The target was a DUF7768 domain-containing protein from Alphaproteobacteria.

Target sequence: MLVIIESPYKGKVKQNLAYAKKCMFDSLMRGESPFASHLLYTQVLDDAIKKQRTMGMERAFNWYKHADLMAVYIDKGISDGMKRGIEVAEKLGIEMVYRTLNGNSNRR

Starting nanobody, numbered sequentially along its chain: QVQLQESGGGLVQAGGSLRLSCAASGSTFGIDAMGWYRQAPGKQREFVAISIGEKIILAGSVKGRFTISRDNAKNTVYLQMNSLEPEDTAVYYCNVQIGSKRYWGQGTQVTVSA

Predicted structure:
């Protein structure tokens, strides 16, 4: 199952990248094949440059049509960047679920 | 497999309140999240609220007016709707998540008259 990982990036970038890595790990432990563009394109593009940030987001959205699921990790809420990804997934008809890293620990 | 039973919809005057309930039964093992969406005539279904773990997310248009809560022992989610406006008129759908899938109720009509 190909899964788009939706989590925050802009703002507290160091903390958000650490969080995104945990979300990626959670997805891998579920047996999924996760993709997180904010762990990939930010290694080669400068997110502080608006044109490069826009480029990275647009190129990431081109992968969305090939995904089976978007997993939205909400421990830190839903940022504006996350809202853009959610809107794209909805427009493409991609199934979507919400998750927390400590989600449902006593309900498993 | 999982069955969702919605209740609490109806006709109410603007400024009024309604409480929606949705009970999940059947194959309820592994429910991660429970929430509410709504669809007005001629519009796309929109997010209203979700409860997952200890987290609650509400749509901006209903924040401060609506409250979501759960009774995990009963696998039941509630939507308390206060200060209702005519723009809140819609079919309200219960939603549960199990694993990588979402399951939907039949919907309950909420009509807010001026």
């Amino acid at each position: 199952m190909l899964v788009i990982i939706e989590s925050p990036y802009k703002g507290k970038v160091k903390q958000n990248l650490a969080y995104a890595k945990k979300c990626m790990f959670d997805s891998l432990m579920r047996g999924e094949s996760p993709f997180a563009s904010h762990l990939l394109y930010t290694q080669v593009l400068d997110d502080a440059i608006k044109k490069q940030r826009t480029m990275g987001m647009e190129r990431a959205f081109n992968w969305y049509k090939h995904a089976d699921l978007m997993a939205v990790y909400i421990d830190k809420g839903i940022s504006d960047g996350m809202k853009r990804g959610i809107e794209v997934a909805e427009k493409l008809g991609i199934e979507m679920v919400y998750r927390t890293l400590n989600g449902n620990s006593n309900r498993r | 497999q999982v069955q969702l039973q919605e209740s609490g919809g109806g006709l109410v005057q603007a400024g009024g309140s309604l409480r929606l309930s949705c009970a999940a039964s059947g194959s309820t093992f592994g429910i991660d999240a429970m929430g509410w969406y709504r669809q007005a005539p001629g519009k796309q279904r929109e997010f209203v609220a979700i409860s997952i773990g200890e987290k609650i997310i509400l749509a901006g248009s209903v924040k401060g007016r609506f409250t979501i809560s759960r009774d995990n022992a009963k696998n039941t989610v509630y939507l308390q709707m206060n200060s209702l406006e005519p723009e809140d008129t819609a079919v309200y759908y219960c939603n549960v998540q199990i694993g990588s899938k979402r399951y939907w109720g039949q919907g309950t009509q909420v009509t807010v008259s001026a």

Every structure described here, and every gain, loss or tie in binding, was computed rather than measured.

Round 1 tested I50->M/R102->S. In the binder's CDR2, I50 rested against target Y98, while R102 in CDR3 formed a salt bridge with target E95 and a hydrogen bond to the M96 backbone. For this binder, the pair was predicted to hinder binding, and the starting design remained the baseline. The variant could not be placed reliably on the target. Serine lacks arginine's charge and reach, a plausible cause, though the methionine may also have contributed.

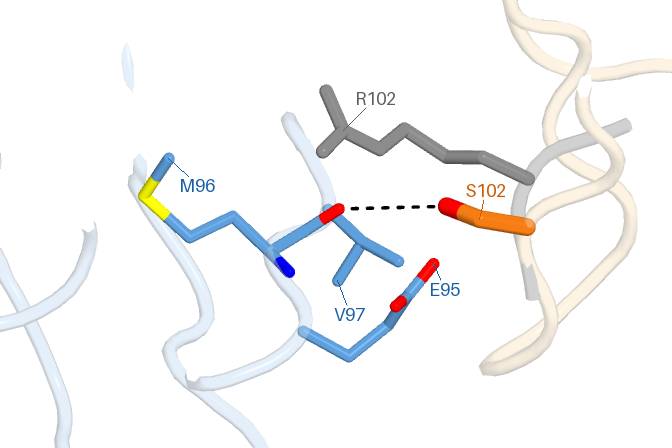
R102->S with target E95, M96 and V97, showing the old side chain in gray, the new one in orange and target residues in blue. These views use one predicted model apiece and draw its polar contacts as dashes; only those that persist from model to model count as bonds in the text.

Round 2 introduced G53->Y at a CDR2 position with no stable target contact. The substitution yielded a binder computed to be about equivalent to the baseline, and it was not kept. The new ring lay against target T100 and G103, but this extra contact apparently added little.

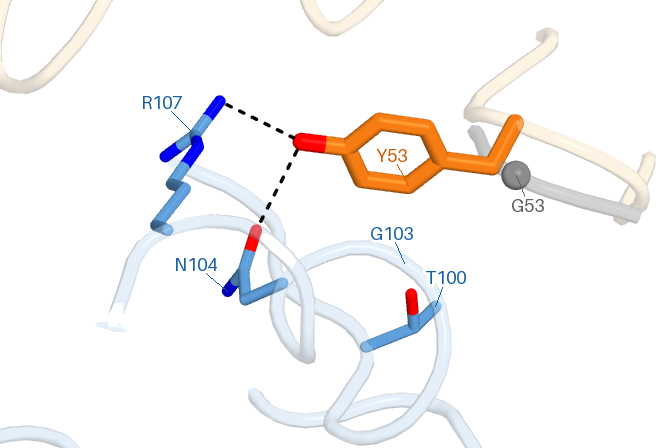
G53->Y with target T100, G103, N104 and R107.

Round 3 made K101->L in CDR3, where the lysine only grazed target E95 and V97. The mutation compromised predicted affinity and was dropped. No dependable complex emerged, a result that such faint contacts did not explain.

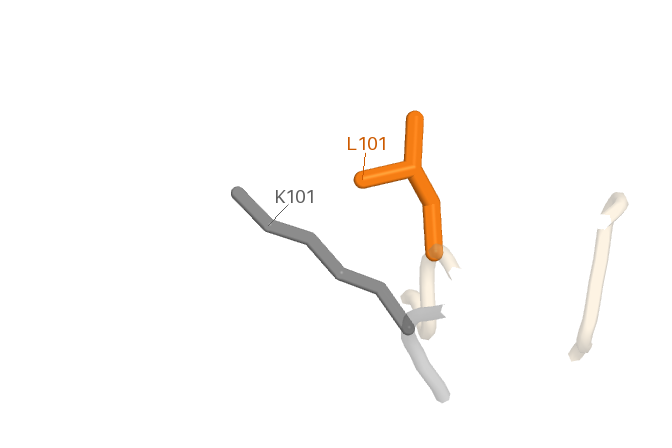
K101->L, with no target residue near enough to be drawn.

Round 4 combined A33->P/Q97->T. The binder's A33, in CDR1, had no lasting contact, whereas Q97 in CDR3 lay along target V97 and Y98 and hydrogen-bonded to the Y98 backbone. According to the structural model, the pair decreased binding, and the baseline stood. The bound arrangement was uncertain. Threonine may have been too short to reach the target strand, or proline may have distorted CDR1.

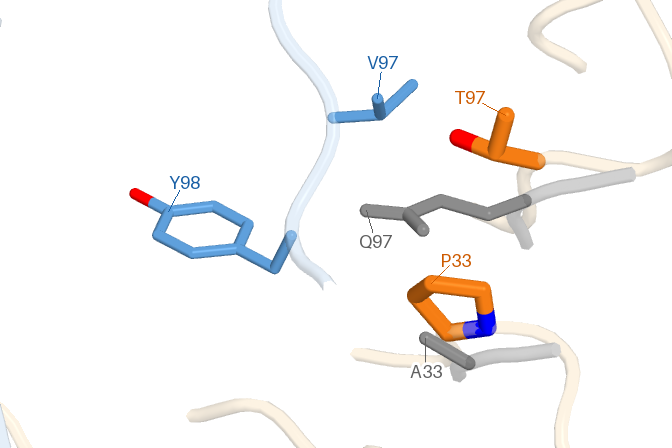
A33->P/Q97->T, overlaid on the baseline pose, with target V97 and Y98.

Round 5 tried I52->H/R102->K. In CDR2, I52 sat among target I74, Y98, R99 and T100, while the binder's R102 held target E95 and M96. The variant was predicted to engage the target less strongly than the baseline did, and was set aside. Its contacts could not be assigned. Histidine brought polarity to a partly hydrophobic site, and lysine kept arginine's charge without its branched hydrogen-bonding group, so either could have been responsible.

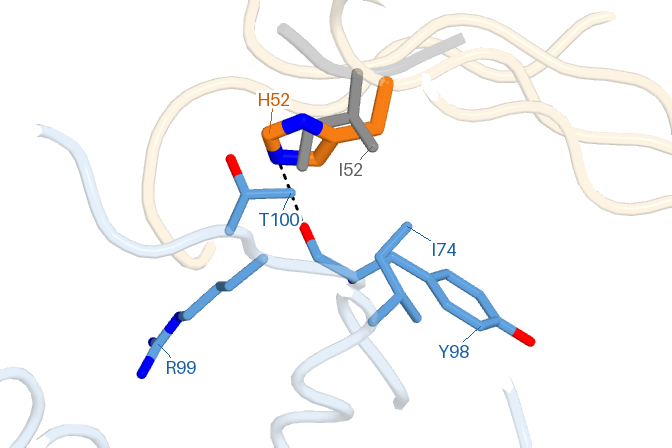
I52->H with target I74, Y98, R99 and T100.

Round 6 applied D32->Q/I57->F/K101->H, one substitution in each CDR. The original residues made only glancing contacts: D32 with target N104, I57 with target I74 and I78, and K101 with target E95 and V97. For this binder, the combination hindered modelled binding and was discarded. No convincing pose was found. The phenylalanine might have crowded the target loop around I78, but its effect was not isolated.

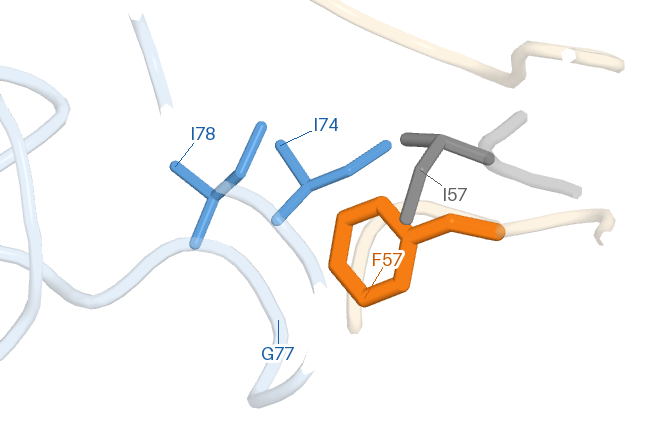
I57->F with target I74, G77 and I78.

Round 7, I50->F/Q97->I, changed two binder residues that met target Y98, the first through packing and the second also through a hydrogen bond to its backbone. The substitutions yielded what was predicted to be a looser binder, and neither was retained. The complex was poorly defined. An isoleucine side chain cannot form glutamine's hydrogen bond, and phenylalanine may have fitted badly beside the target tyrosine.

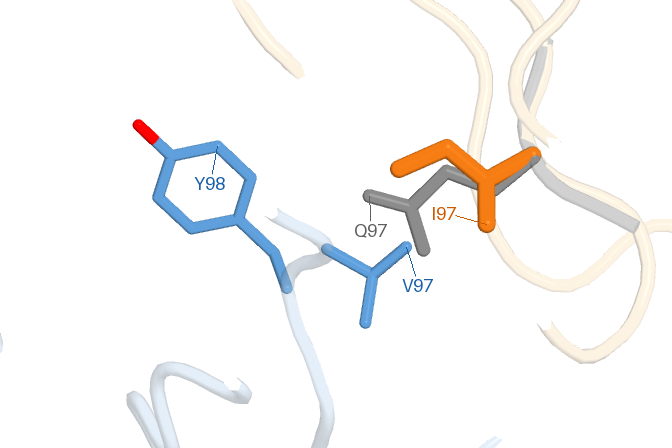
Q97->I, overlaid on the baseline pose, with target V97 and Y98.

Round 8 examined F29->L, at a CDR1 position without a consistent target contact. The mutation essentially spared predicted affinity, and the baseline was unchanged. Leucine likewise stayed off the target, which probably explained the tie, although elsewhere the binder's I57 settled against target I78.

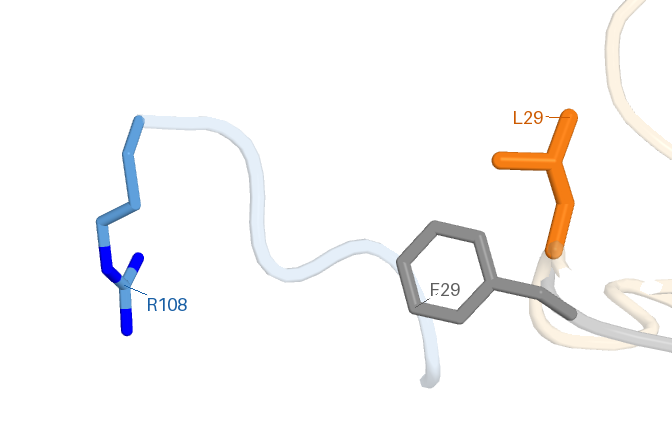
F29->L with target R108.

Round 9 brought together I52->V/I56->T/S100->Y. In CDR2, I52 touched target I74, Y98, R99 and T100, and I56 had no regular partner. In CDR3, S100 touched target M1 and hydrogen-bonded to target E32. According to the structural model, the substitutions increased binding, and all three entered the baseline.

The binder's V52 kept the same neighbors, and T56 remained out of steady contact. Its Y100 preserved the serine's interactions while also packing against target E32 and L69. Tyrosine offers a hydroxyl together with a broad ring, which made it a plausible source of the gain, though it was not tested alone.

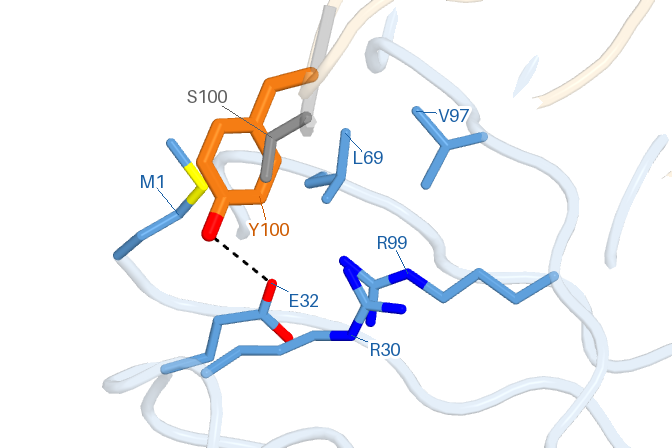
S100->Y with target M1, R30, E32, L69, V97 and R99.

Round 10 tested V52->E/G99->N/R102->F. The binder's V52 occupied the patch around target I74 and Y98, G99 in CDR3 brushed target V97, and R102 lay on target M96, hydrogen-bonding to its backbone. The variant was computed to engage the target far less strongly than the baseline did, and was rejected. It had no well-defined binding mode. A carboxylate in a packing site and the loss of arginine's hydrogen bond were both likely liabilities.

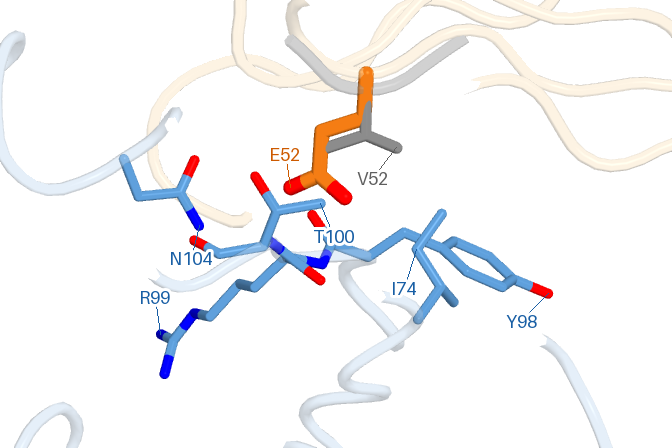
V52->E, overlaid on the baseline pose, with target I74, Y98, R99, T100 and N104.

Round 11 made Y100->R/R102->P in CDR3. The tyrosine had contacted target M1, E32 and L69, and the arginine target M96. For this binder, the pair was predicted to hinder binding severely, so the baseline held. No trustworthy pose showed whether the new arginine could pair with target E32. Ring packing was presumably lost, and proline may have bent the loop away from the target strand.

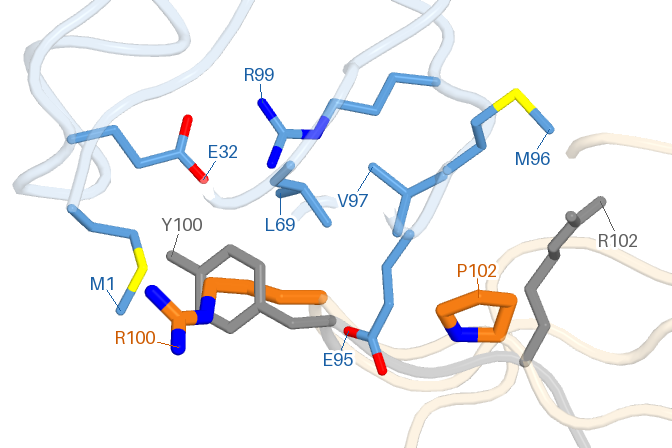
Y100->R/R102->P with target M1, E32, L69, E95, M96, V97 and R99.

Round 12 introduced I31->L/D32->T/I57->Q. In CDR1, I31 had no stable contact and D32 skimmed target N104, while I57 in this baseline leaned on target I74, G77 and I78. The substitutions yielded a looser binder in the model and were not adopted.

Neither new CDR1 residue held the target. The binder's Q57 still met target G77 and I78 and gained a hydrogen bond to the I78 backbone, but no longer packed against I74. That bond may not have repaid the cost of accommodating a long polar side chain, although the CDR1 changes could also have mattered.

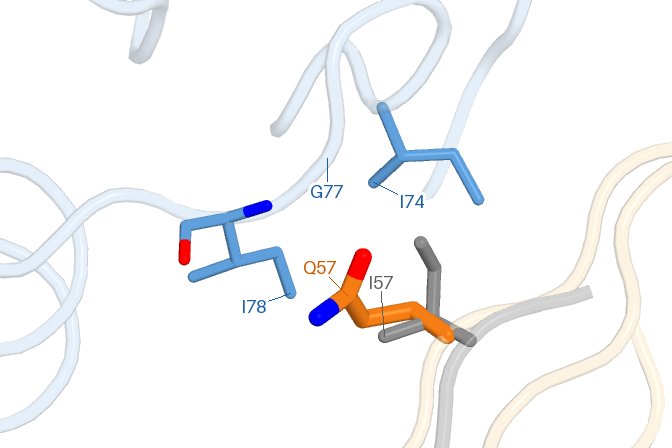
I57->Q with target I74, G77 and I78.

Round 13 tried Y100->F/R102->G. Both original binder residues formed hydrogen bonds, Y100 to target E32 and R102 to the backbone of target M96. The double mutation greatly compromised predicted affinity and was abandoned. The variant's position on the target was unresolved. Phenylalanine kept the ring without its hydroxyl and glycine removed a whole side chain, so CDR3 probably lost polar anchoring at both sites.

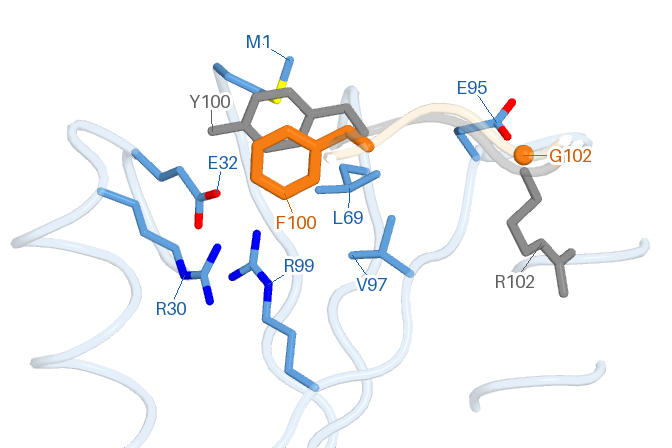
Y100->F/R102->G, overlaid on the baseline pose, with target M1, R30, E32, L69, E95, V97 and R99.

Round 14 combined D32->Y/V52->F/K101->I. Of these binder residues, only V52 was closely packed, against target I74, Y98, R99 and T100. D32 just reached target N104, and K101 target E95 and V97. According to the structural model, the combination sharply decreased binding, and it was not kept. No reliable complex was obtained. Phenylalanine may have overfilled the valine's site, but replacing K101 had already been unfavorable by itself.

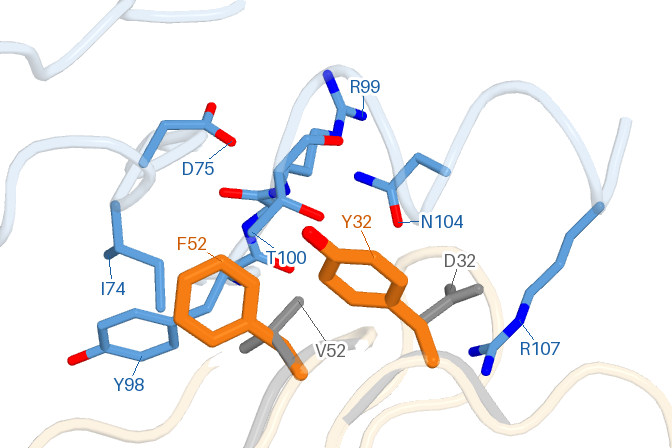
D32->Y/V52->F, overlaid on the baseline pose, with target I74, D75, Y98, R99, T100, N104 and R107.

Round 15 applied D32->S/G99->V/R102->K. The binder's D32 and G99 made marginal contact with target N104 and V97, respectively, while R102 held target M96. The variant was expected to engage the target much less strongly than the baseline did, and went no further. Its pose was indeterminate. Lysine again appeared in a losing variant, suggesting that charge alone might not replace arginine, though valine could also have strained a turn that needed glycine.

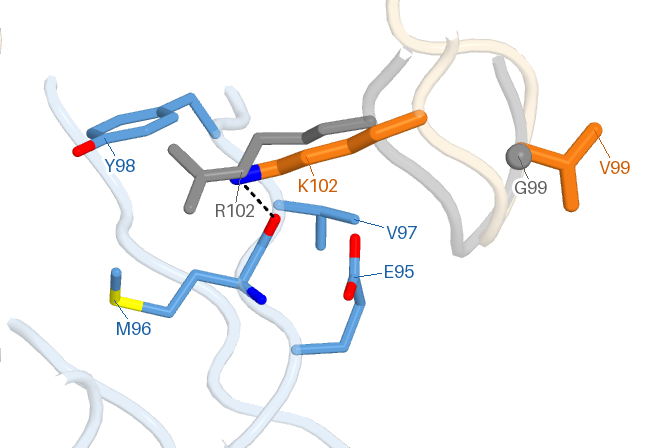
G99->V/R102->K with target E95, M96, V97 and Y98.

Round 16 examined I57->S, at the CDR2 residue lying against target loop residues I74, G77 and I78. For this binder, the substitution was predicted to help binding, and it joined the baseline.

Serine touched target I78 and hydrogen-bonded to its backbone. The binder's framework also gained contacts: Y37 met target E90, Q44 hydrogen-bonded to the backbone of target E87, and F47 packed against target I78. The smaller side chain may have let this face of the nanobody settle closer. Since glutamine had also bonded to the I78 backbone in a losing variant, size seemed the better explanation.

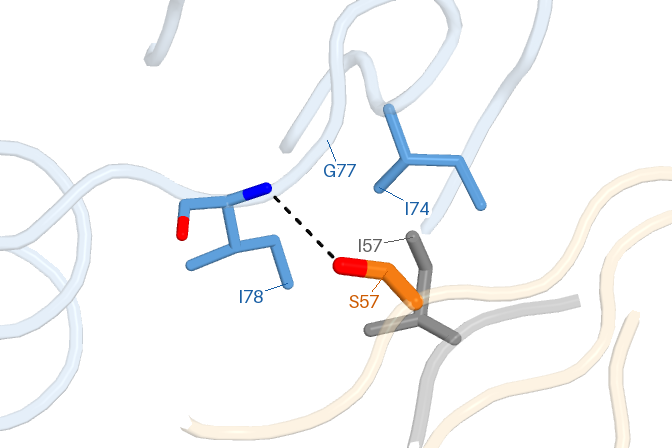
I57->S with target I74, G77 and I78.

Round 17 tested I50->W, where the binder's isoleucine now rested on target I74 and Y98. The substitution yielded a far looser binder by prediction, and isoleucine was retained. The model found no secure placement for the variant. The large indole probably did not fit a site suited to a compact, branched side chain, consistent with the earlier losses involving methionine and phenylalanine.

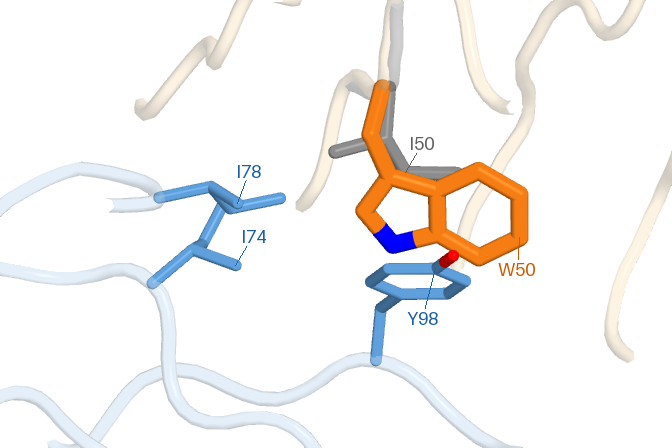
I50->W, overlaid on the baseline pose, with target I74, I78 and Y98.

Round 18 made T56->S/S57->A in CDR2. T56 lightly touched target I74, and S57 contacted target I78 and hydrogen-bonded to its backbone. The double mutation boosted predicted affinity and became the baseline.

The binder's S56 remained peripheral, while A57 gave up the hydrogen bond and nestled against target I74, G77 and I78. Elsewhere, binder K55 gained a salt bridge with target D75, and binder E46 came near the like-charged target E87. A methyl group plausibly restored nonpolar packing without isoleucine's bulk, although the two substitutions were not separated.

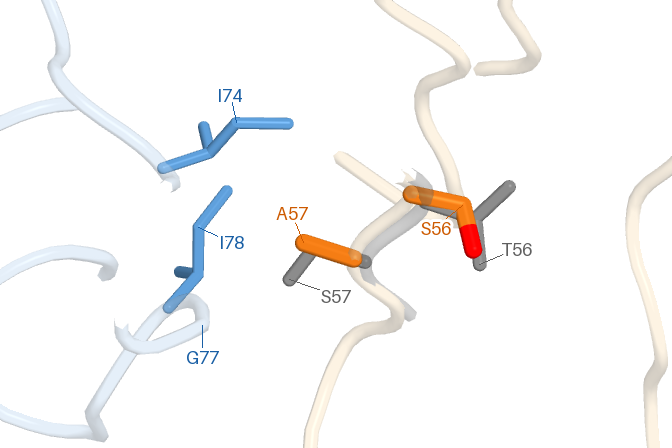
T56->S/S57->A with target I74, G77 and I78.

This design was the best overall. It differed from the starting nanobody by I52->V/I56->S/I57->A/S100->Y and was predicted to bind far better, through a confidently modelled interface.

Final sequence: QVQLQESGGGLVQAGGSLRLSCAASGSTFGIDAMGWYRQAPGKQREFVAISVGEKSALAGSVKGRFTISRDNAKNTVYLQMNSLEPEDTAVYYCNVQIGYKRYWGQGTQVTVSA

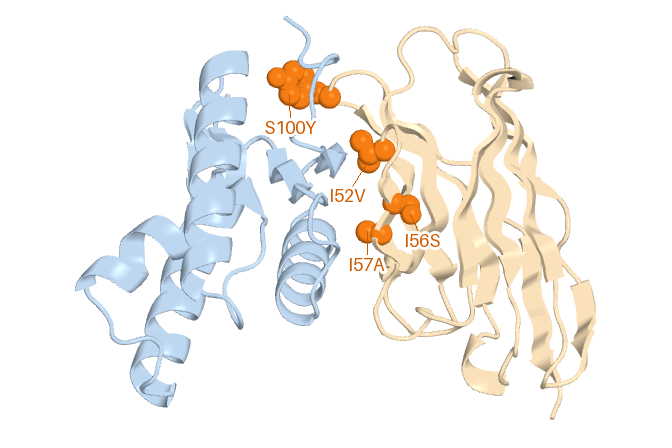
The whole final complex, with the target in pale blue, the binder in pale orange and side chains that differ from the start as orange spheres.

The predictions favored a binder that covered the target strand around M96 to R99 and the neighboring loop from I74 to I78. In CDR2, this meant compact aliphatic residues against target I74 and Y98, with isoleucine at 50 and valine or isoleucine at 52. Position 57 did best with a small residue, alanine in the best design, and K55 supplied a charge partner for target D75.

In CDR3, the favored side chains combined reach with hydrogen bonding. Q97 bonded to the backbone of target Y98, and Y100 bonded to target E32 while covering M1 and L69. In the final model, R102 formed salt bridges with target E90 and E95 and lay against M96. The framework extended the interface, with Y37 hydrogen-bonding to target E90 and Y98, Q44 reaching the backbone of target E87, E46 pairing with target K83, and F47 resting on target I78 and Y98.

The predictions disfavored bulky replacements at binder positions 50, 52 and 57, polar or charged ones at 52, and every tested replacement of Q97, G99, Y100, K101 or R102. Of these warnings, only I50->W and K101->L rested on single substitutions, and the others were inferred from combinations.